# Tuning a helical minibinder against the nicotinate dehydrogenase FAD subunit

This site asks a binder to do several kinds of chemistry at once. Nonpolar side chains that need covering lie among charged groups and exposed backbone, which cost energy to take out of water unless they find a partner. The target is the FAD subunit of nicotinate dehydrogenase from a Terrabacteria-group organism, and the binder is a 90-residue miniprotein. All structures and binding outcomes here are computed predictions, and none comes from an experiment.

Target sequence: MFDINELKEAETLEEALKLLNENNNFKIICGGTDILIKLRHGKMESVNLLSIRNIDCLKGIKLLEDNTISIGAVTNFSEIFRNEIINEKIPILSEAAVSMGGPQIRNIATIGGNICNGAVSADSVPALFALNALLKLKSVNGERIVEIRDFYNGPGKVKIDKNEILTEVLIKEKEYINKQGKYIKFTNRNALDISMLGVAIVCEENKGEINDLRIALGVAAPIPLRCIKAEAYGIGKKYSESVINNIATIAMNESSPRNSWRGSKDYRLHLIKTLIKKIMKENFIYNEVNFCE

Starting binder: SRVADFLSRLREAIGGNERLLRMVEEVLSIPPSFEAIERFYRENPDLLEVYEARLEVIERVRNQKVKDQLLRILLEDQEIAFRSYVRQNQ

This is the structural model for those sequences.
């Protein structure tokens, strides 16, 4: 059992950072699917909560002067799904956002909460991995920027200091310009749409050659996974059915899915291979090339 | 019903807090019926599951000020979600 001794509600980032600096045993709460649900399963301990849900500077989506896309950490998934910048420049993130729960969950779940939850099944994280997203973390002492794929320390564990707040997600122009992306979430309908696998692929193809390839998987390893070996194999290759099959096989071999009551390890391995092949055959062709090799 | 059980537990947790009771009354005035709220939760069972989990935590909180703050936040979230639902179904 647990108890909550104090709830502070910060209205500015400066107030929130000051509170953390003075007393860093606060846990951050913002969206409706956050820390409270985790506490339900924990053993008894005294916790203090700091709400950042009303801090306006942590909300919204902007295109910066250098064409970096900035997403405030307290931005909900409904806002992301509907946003013109996201839909025009990085629609893979809109695809991930719309797959996030039902419509009303998307109105309360935030991108920052999704990232910091540390759950391997967090729906936005594979898309953000494929976009090489950067995370801005602030404290009273300054800020640091980290790559999202370096942010995870194990199941349910993230590399955020107790005096830090995740304030925004940044996606640089070079990570999205002239690239296509696709996100697919595979679910078990009988399990209330519990995710069995998430696949995010960003690809740049030019005249049949793969110039850039990023493959990120959710629910396929203890933490979110970039398929580095599959990517390294594919970059520089001509886009063909045999190359796609090899990419999918290598990515499958990089994964380590677990048996669960909703699907076996073998079934998930098959899905990884199948969905990667499907995405690459159907979504990333520069010209309509015949795959009869 | 599961929705009726949730709403009954929510009402019990609110108790006599006049501010929280007014928040409930404001939500009920946006379409003026219990039926509309039941339909909302029936069509959004994942949201109901989240709110049930939050209420379970809130019910265990010993500090009444904290409990009332968490209840207020839950009611604010419910109002926002319900207004969005009503607008999308017009």
């Amino acid at each position: 059992m647990f108890d909550i001794n104090e709830l502070k509600e910060a209205e500015t980032l400066e107030e929130a950072l000051k509170l953390l600096n003075e007393n860093n045993n606060f846990k951050i709460i913002c969206g409706g699917t956050d820390i409270l649900i985790k506490l339900r399963h924990g053993k008894m301990e005294s916790v203090n909560l700091l709400s950042i849900r009303n801090i306006d500077c942590l909300k919204g989506i902007k295109l910066l002067e250098d064409n970096t896309i900035s997403i405030g950490a307290v931005t909900n998934f409904s806002e992301i799904f509907r946003n013109e910048i996201i839909n025009e420049k990085i629609p893979i993130l809109s695809e991930a956002a719309v797959s996030m729960g039902g419509p009303q969950i998307r109105n309360i779940a935030t991108i920052g909460g999704n990232i910091c939850n540390g759950a391997v099944s967090a729906d936005s994280v594979p898309a953000l991995f494929a976009l090489n997203a950067l995370l801005k973390l602030k404290s009273v002492n300054g800020e640091r920027i980290v790559e999202i794929r370096d942010f995870y320390n194990g199941p349910g564990k993230v590399k955020i200091d107790k005096n830090e707040i995740l304030t925004e997600v940044l996606i640089k122009e070079k990570e999205y310009i002239n690239k296509q992306g696709k996100y697919i979430k595979f679910t078990n309908r009988n399990a209330l749409d519990i995710s069995m696998l998430g696949v995010a692929i960003v690809c740049e193809e030019n005249k049949g050659e793969i110039n850039d390839l990023r493959i990120a998987l959710g629910v396929a390893a203890p933490i979110p996974l970039r398929c580095i070996k599959a990517e390294a194999y594919g970059i520089g290759k001509k886009y063909s059915e045999s190359v796609i099959n090899n990419i999918a096989t290598i990515a499958m071999n990089e994964s380590s899915p677990r048996n669960s009551w909703r699907g076996s390890k073998d079934y998930r391995l098959h899905l990884i291979k199948t969905l990667i092949k499907k995405i690459m055959k159907e979504n990333f062709i520069y010209n309509e090339v015949n795959f009869c090799e | 019903s599961r929705v009726a059980d949730f709403l009954s537990r929510l009402r019990e947790a609110i108790g006599g807090n006049e501010r929280l009771l007014r928040m409930v009354e404001e939500v009920l005035s946006i379409p003026p019926s219990f039926e509309a709220i039941e339909r909302f939760y029936r069509e959004n069972p994942d949201l109901l599951e989240v709110y049930e989990a939050r209420l379970e935590v809130i019910e265990r909180v010993r500090n009444q000020k904290v409990k009332d703050q968490l209840l207020r936040i839950l009611l604010e979230d419910q109002e926002i979600a319900f207004r969005s639902y009503v607008r999308q179904n017009q």

The binder engages mainly through helices 4 and 5 and the loop between them. Helix 4 runs from the target's G102, Q104 and I105 past its L36 and R40. The loop meets target residues D3 to N5, and helix 5 returns along the target's L7, E9 and R53. Each mutant is made from, and compared with, the best design so far, which we call the working design.

## 1. D46L/R72E

This mutant is predicted to bind far worse. Binder D46 in helix 4 hydrogen-bonds to the backbone of target G102, whereas leucine only grazes target G101 and I105. In helix 5, the charge reversal removes R72's salt bridge to target E9, and binder Q69 loses its hydrogen bond to the same glutamate. Polar anchors go at both ends of the site, so either edit could be responsible.

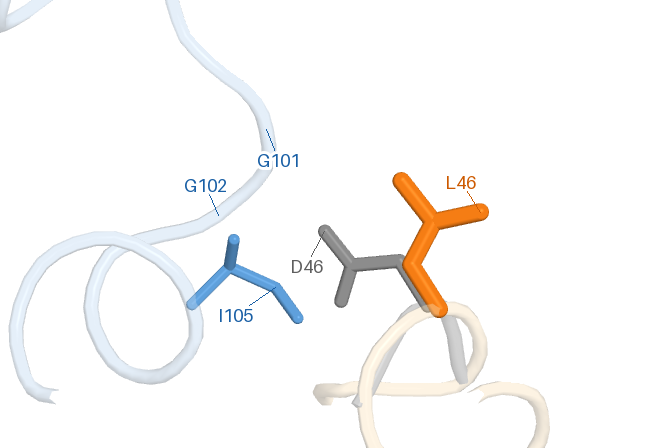
D46L beside target G101, G102 and I105, with the old side chain in gray, the new one in orange and target residues in blue. Here and below, any dashes link polar atoms that lie close in one sampled model; the text goes by what most predictions agree on, which may be fewer bonds.

## 2. L70R

Predicted binding is much weaker with L70R. The helix 5 leucine rests against target L7 and L36, and with arginine in its place the complex cannot be modelled reliably. A plausible reason is that a long, charged side chain is poorly accommodated between leucines.

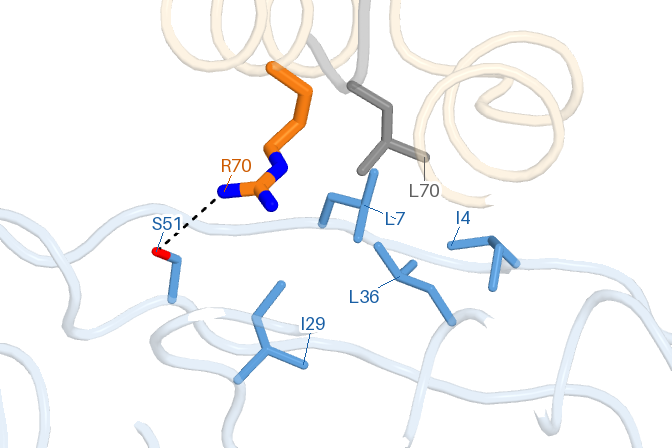
L70R with target I4, L7, I29, L36 and S51.

## 3. D46N

D46N scores below the working design. Asparagine is nearly the shape of aspartate, yet it loses the hydrogen bond to the target's G102 backbone and only brushes target I105 and D193. This suggests that the carboxylate itself matters, probably as a strong acceptor for a backbone NH.

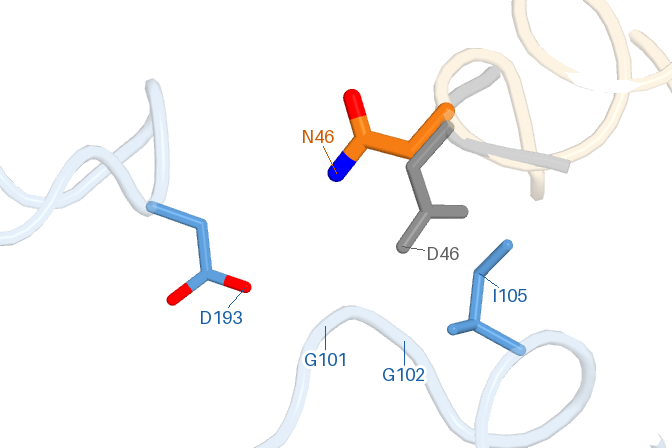
D46N with target G101, G102, I105 and D193.

## 4. A53R/V57H

Together these helix 4 edits are computed to be unfavorable. Binder V57 fits against target F2, L36 and R40, while histidine trades them for target L39. The arginine replacing A53 lies on target L36 instead of R40, and binder E56 loses its salt bridge to R40. The fit around that target arginine seems to come apart, though the pair cannot tell us which edit causes it.

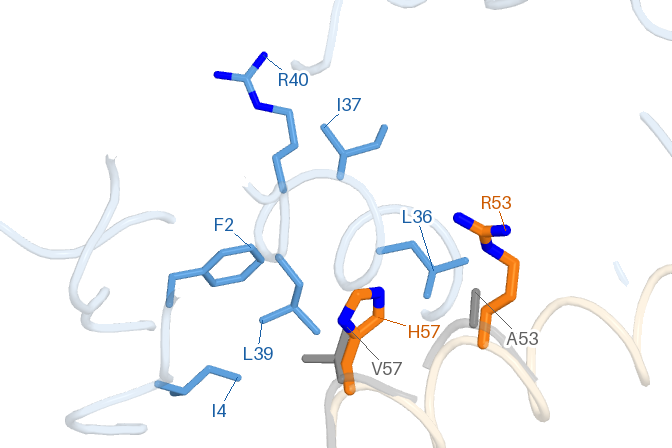
V57H and A53R with target F2, I4, L36, I37, L39 and R40.

## 5. L47F/A53R

Predicted binding is essentially unchanged, and the working design stays. In helix 4, phenylalanine keeps L47's contacts with target Q104 and I105 and also reaches I108. The arginine at binder position 53 lies against target I37 and R40, bringing like charges close. Extra packing may offset repulsion, or both edits may be nearly neutral. Since A53R is tolerated here, V57H becomes the likelier cause of the previous loss.

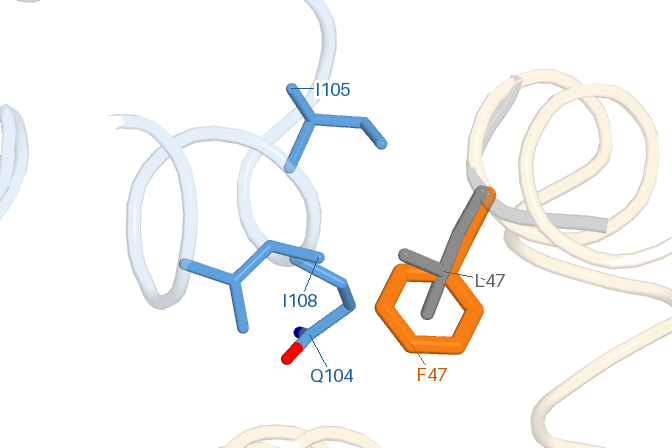
L47F with target Q104, I105 and I108.

## 6. L70N

The L70N mutant is predicted to bind much worse. Again no dependable binding arrangement emerges once the leucine facing target L7 and L36 is gone. Asparagine is small and neutral, so bulk and charge cannot be the whole story at this position. Both replacements are polar, which points to a need for a nonpolar side chain.

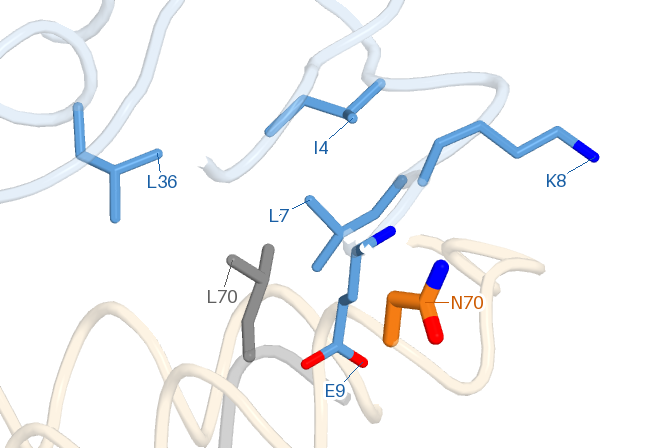
L70N, laid onto the working design's pose, with target I4, L7, K8, E9 and L36.

## 7. R60D/D77Y

This pair scores below the working design. Binder R60, in helix 4, lies against target F2, and the shorter aspartate finds no lasting partner. In helix 5, tyrosine exchanges D77's salt bridge to target R53 for a hydrogen bond and packing, and also touches target I108. Binder R54 gains a hydrogen bond to the target's G31 backbone, but binder R72 now sits close to the like-charged target R53. The new contacts apparently fail to repay the losses.

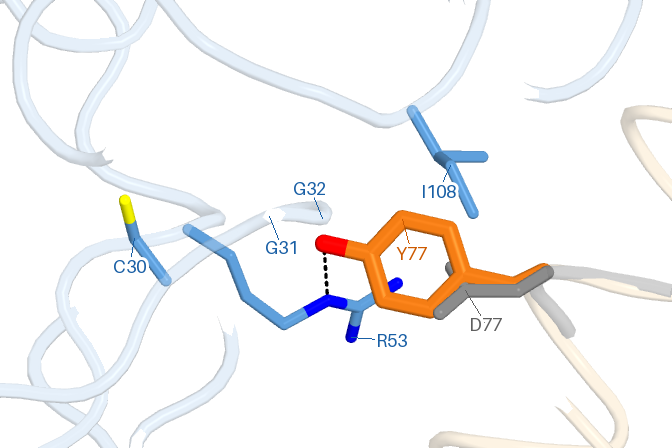
D77Y with target C30, G31, G32, R53 and I108.

## 8. V61Y/Q69V

With V61Y/Q69V, predicted binding is weaker. In the loop, tyrosine extends V61's contact with target I4 to F2 and D3, but neighboring binder R62 loses its packing and backbone hydrogen bond to D3. In helix 5, valine still touches target L7 and E9, but cannot make Q69's hydrogen bonds to E9 and the L7 backbone. Either edit may be trading useful polar pairing for mere contact.

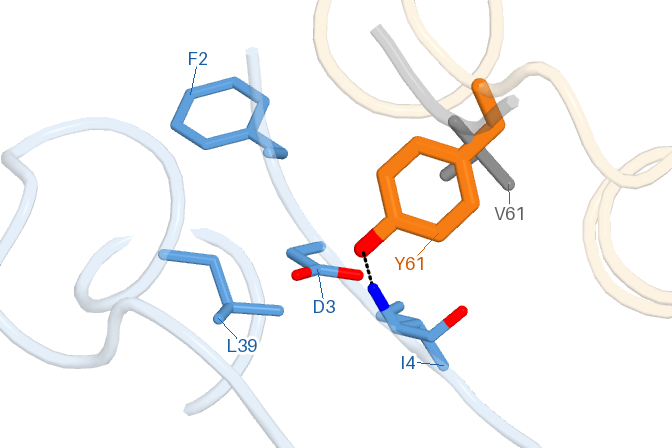
V61Y with target F2, D3, I4 and L39.

## 9. N44K

N44K is computed to be unfavorable. In the loop before helix 4, lysine keeps the asparagine's contact with target Q104 and adds a hydrogen bond to it, as does binder Q88. However, binder D46 loses its bond to the target's G102 backbone, and both D46 and V50 leave target I105. As with D46N, losing that anchor accompanies a poorer prediction, here despite new bonds nearby.

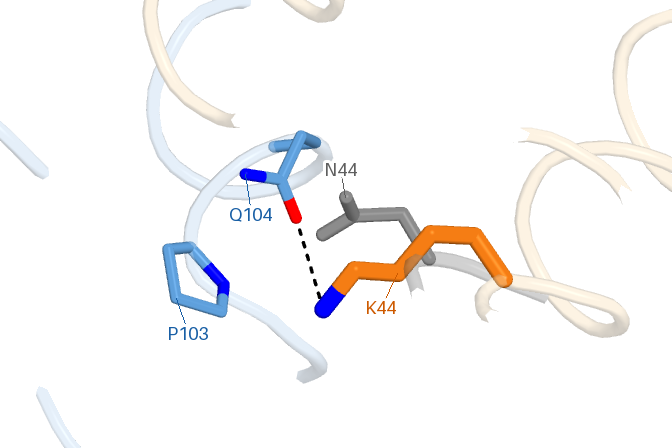
N44K with target P103 and Q104.

## 10. R72M

The R72M mutant is predicted to bind worse. Methionine offers length without charge and makes no consistent contact with the target. The salt bridge to target E9 disappears along with binder Q69's hydrogen bond to it, just as in the mutant carrying R72E. The arginine may therefore both pair with E9 and hold it in place for Q69.

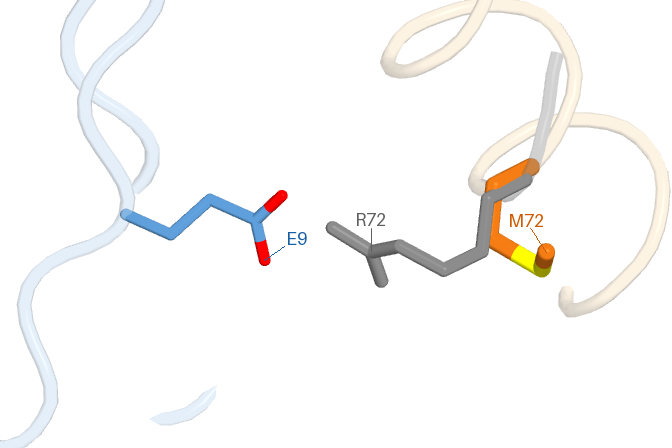
R72M with target E9.

## 11. R54E

R54E scores below the working design. The helix 4 arginine lies along target G32 and L36, whereas glutamate hydrogen-bonds to target T33 and touches I37. Contacts shift along the helix: binder Y51 and I58 pick up target I108 and L36, while binder L47, V50 and E56 lose packing against target Q104, T33 and R40, respectively. Arginine's long side chain probably seats this helix better.

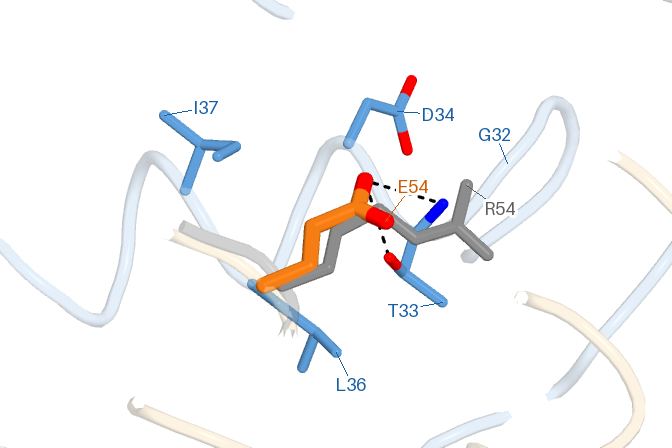
R54E with target G32, T33, D34, L36 and I37.

## 12. S84N

S84N is predicted to bind better and becomes the working design. The helix 5 serine only skims target Q104 and N107, and asparagine skims N107 alone. Elsewhere, binder V50 loses contact with target T33. These contacts do not explain the gain.

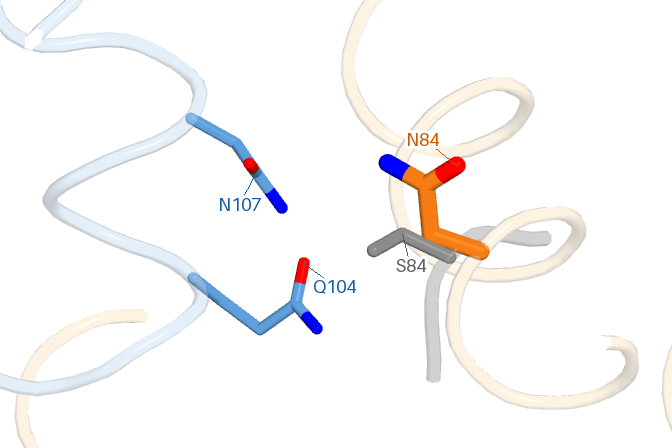
S84N with target Q104 and N107.

## 13. Q64L/A81V

Added to S84N, this pair is computed to be favorable, and both edits are carried forward. Neither glutamine nor leucine at binder position 64 holds a contact with the target. Farther along helix 5, valine packs against target Q104, which alanine hardly reaches, while binder L47 lets go of it. Binder R62 also gains a salt bridge to target D3, and L70 settles against target L36. Filling the gap beside Q104 is an attractive explanation, but neither edit is tested alone.

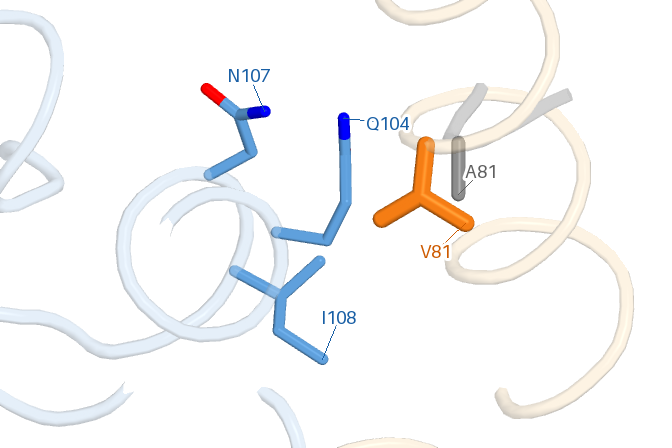
A81V with target Q104, N107 and I108.

## 14. Q69H

Predicted binding is far weaker with Q69H. The helix 5 glutamine hydrogen-bonds to target E9 and the backbone of target L7, and with histidine the binder's placement becomes uncertain. A ring can hydrogen-bond too, but probably lacks the flexible amide's reach and geometry. That would also fit the loss seen in the mutant carrying Q69V.

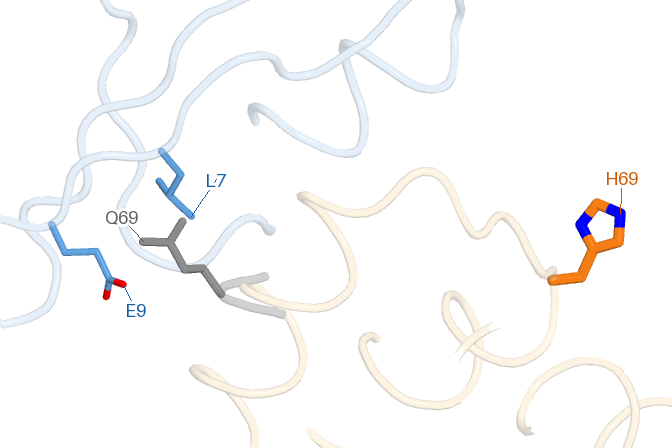
Q69H, laid onto the working design's pose, with target L7 and E9.

## 15. A53K/I73Q

This mutant scores far below the working design. Binder A53 in helix 4 sits against target R40, and binder I73 in helix 5 against target R53. The mutant yields no trustworthy complex, so its new contacts are unknown. Lysine might repel R40, although arginine at that position is tolerated alongside L47F. Losing isoleucine's nonpolar surface is also a candidate.

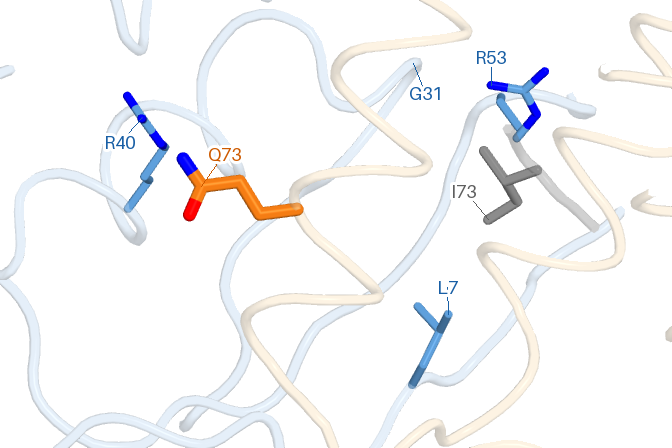
I73Q, laid onto the working design's pose, with target L7, G31, R40 and R53.

## What the target wants from a binder

The best design carries Q64L/A81V/S84N. It is predicted to bind far better than the start, and its interface is modelled with confidence.

Final binder: SRVADFLSRLREAIGGNERLLRMVEEVLSIPPSFEAIERFYRENPDLLEVYEARLEVIERVRNLKVKDQLLRILLEDQEIVFRNYVRQNQ

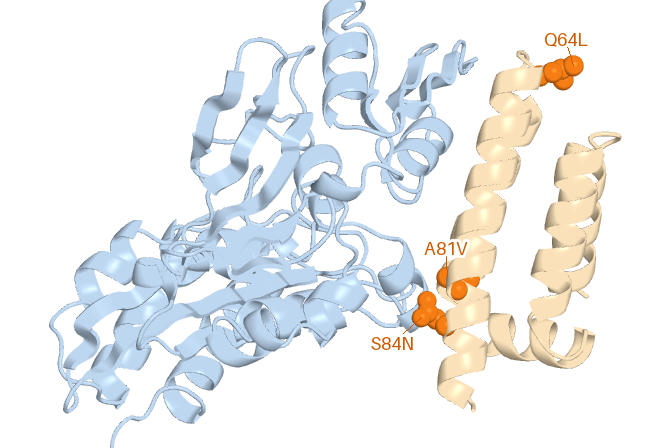
The final complex, with the target in pale blue, the binder in pale orange and side chains that differ from the start as orange spheres.

The predictions favor a nonpolar center held by well-matched polar anchors. Single edits support leucine at binder position 70 against target L7 and L36, aspartate at 46 for the target's G102 backbone, glutamine at 69 for target E9 and the L7 backbone, and arginine at 72 for E9. They also favor keeping binder N44 beside target Q104, and binder R54 along target L36.

Paired edits suggest, less firmly, keeping compact nonpolar side chains at binder positions 57, 61 and 73, arginine at 60 against target F2, and an acid at 77. In the final model, binder E76 and D77 both pair with target R53, and binder E56 with target R40.

The predicted gains come from the fringes of helix 5: asparagine at 84, and leucine at 64 together with valine at 81. What the predictions discourage is polarity at binder position 70, removing the charges that pair with the target, and adding contacts at the expense of an existing backbone hydrogen bond.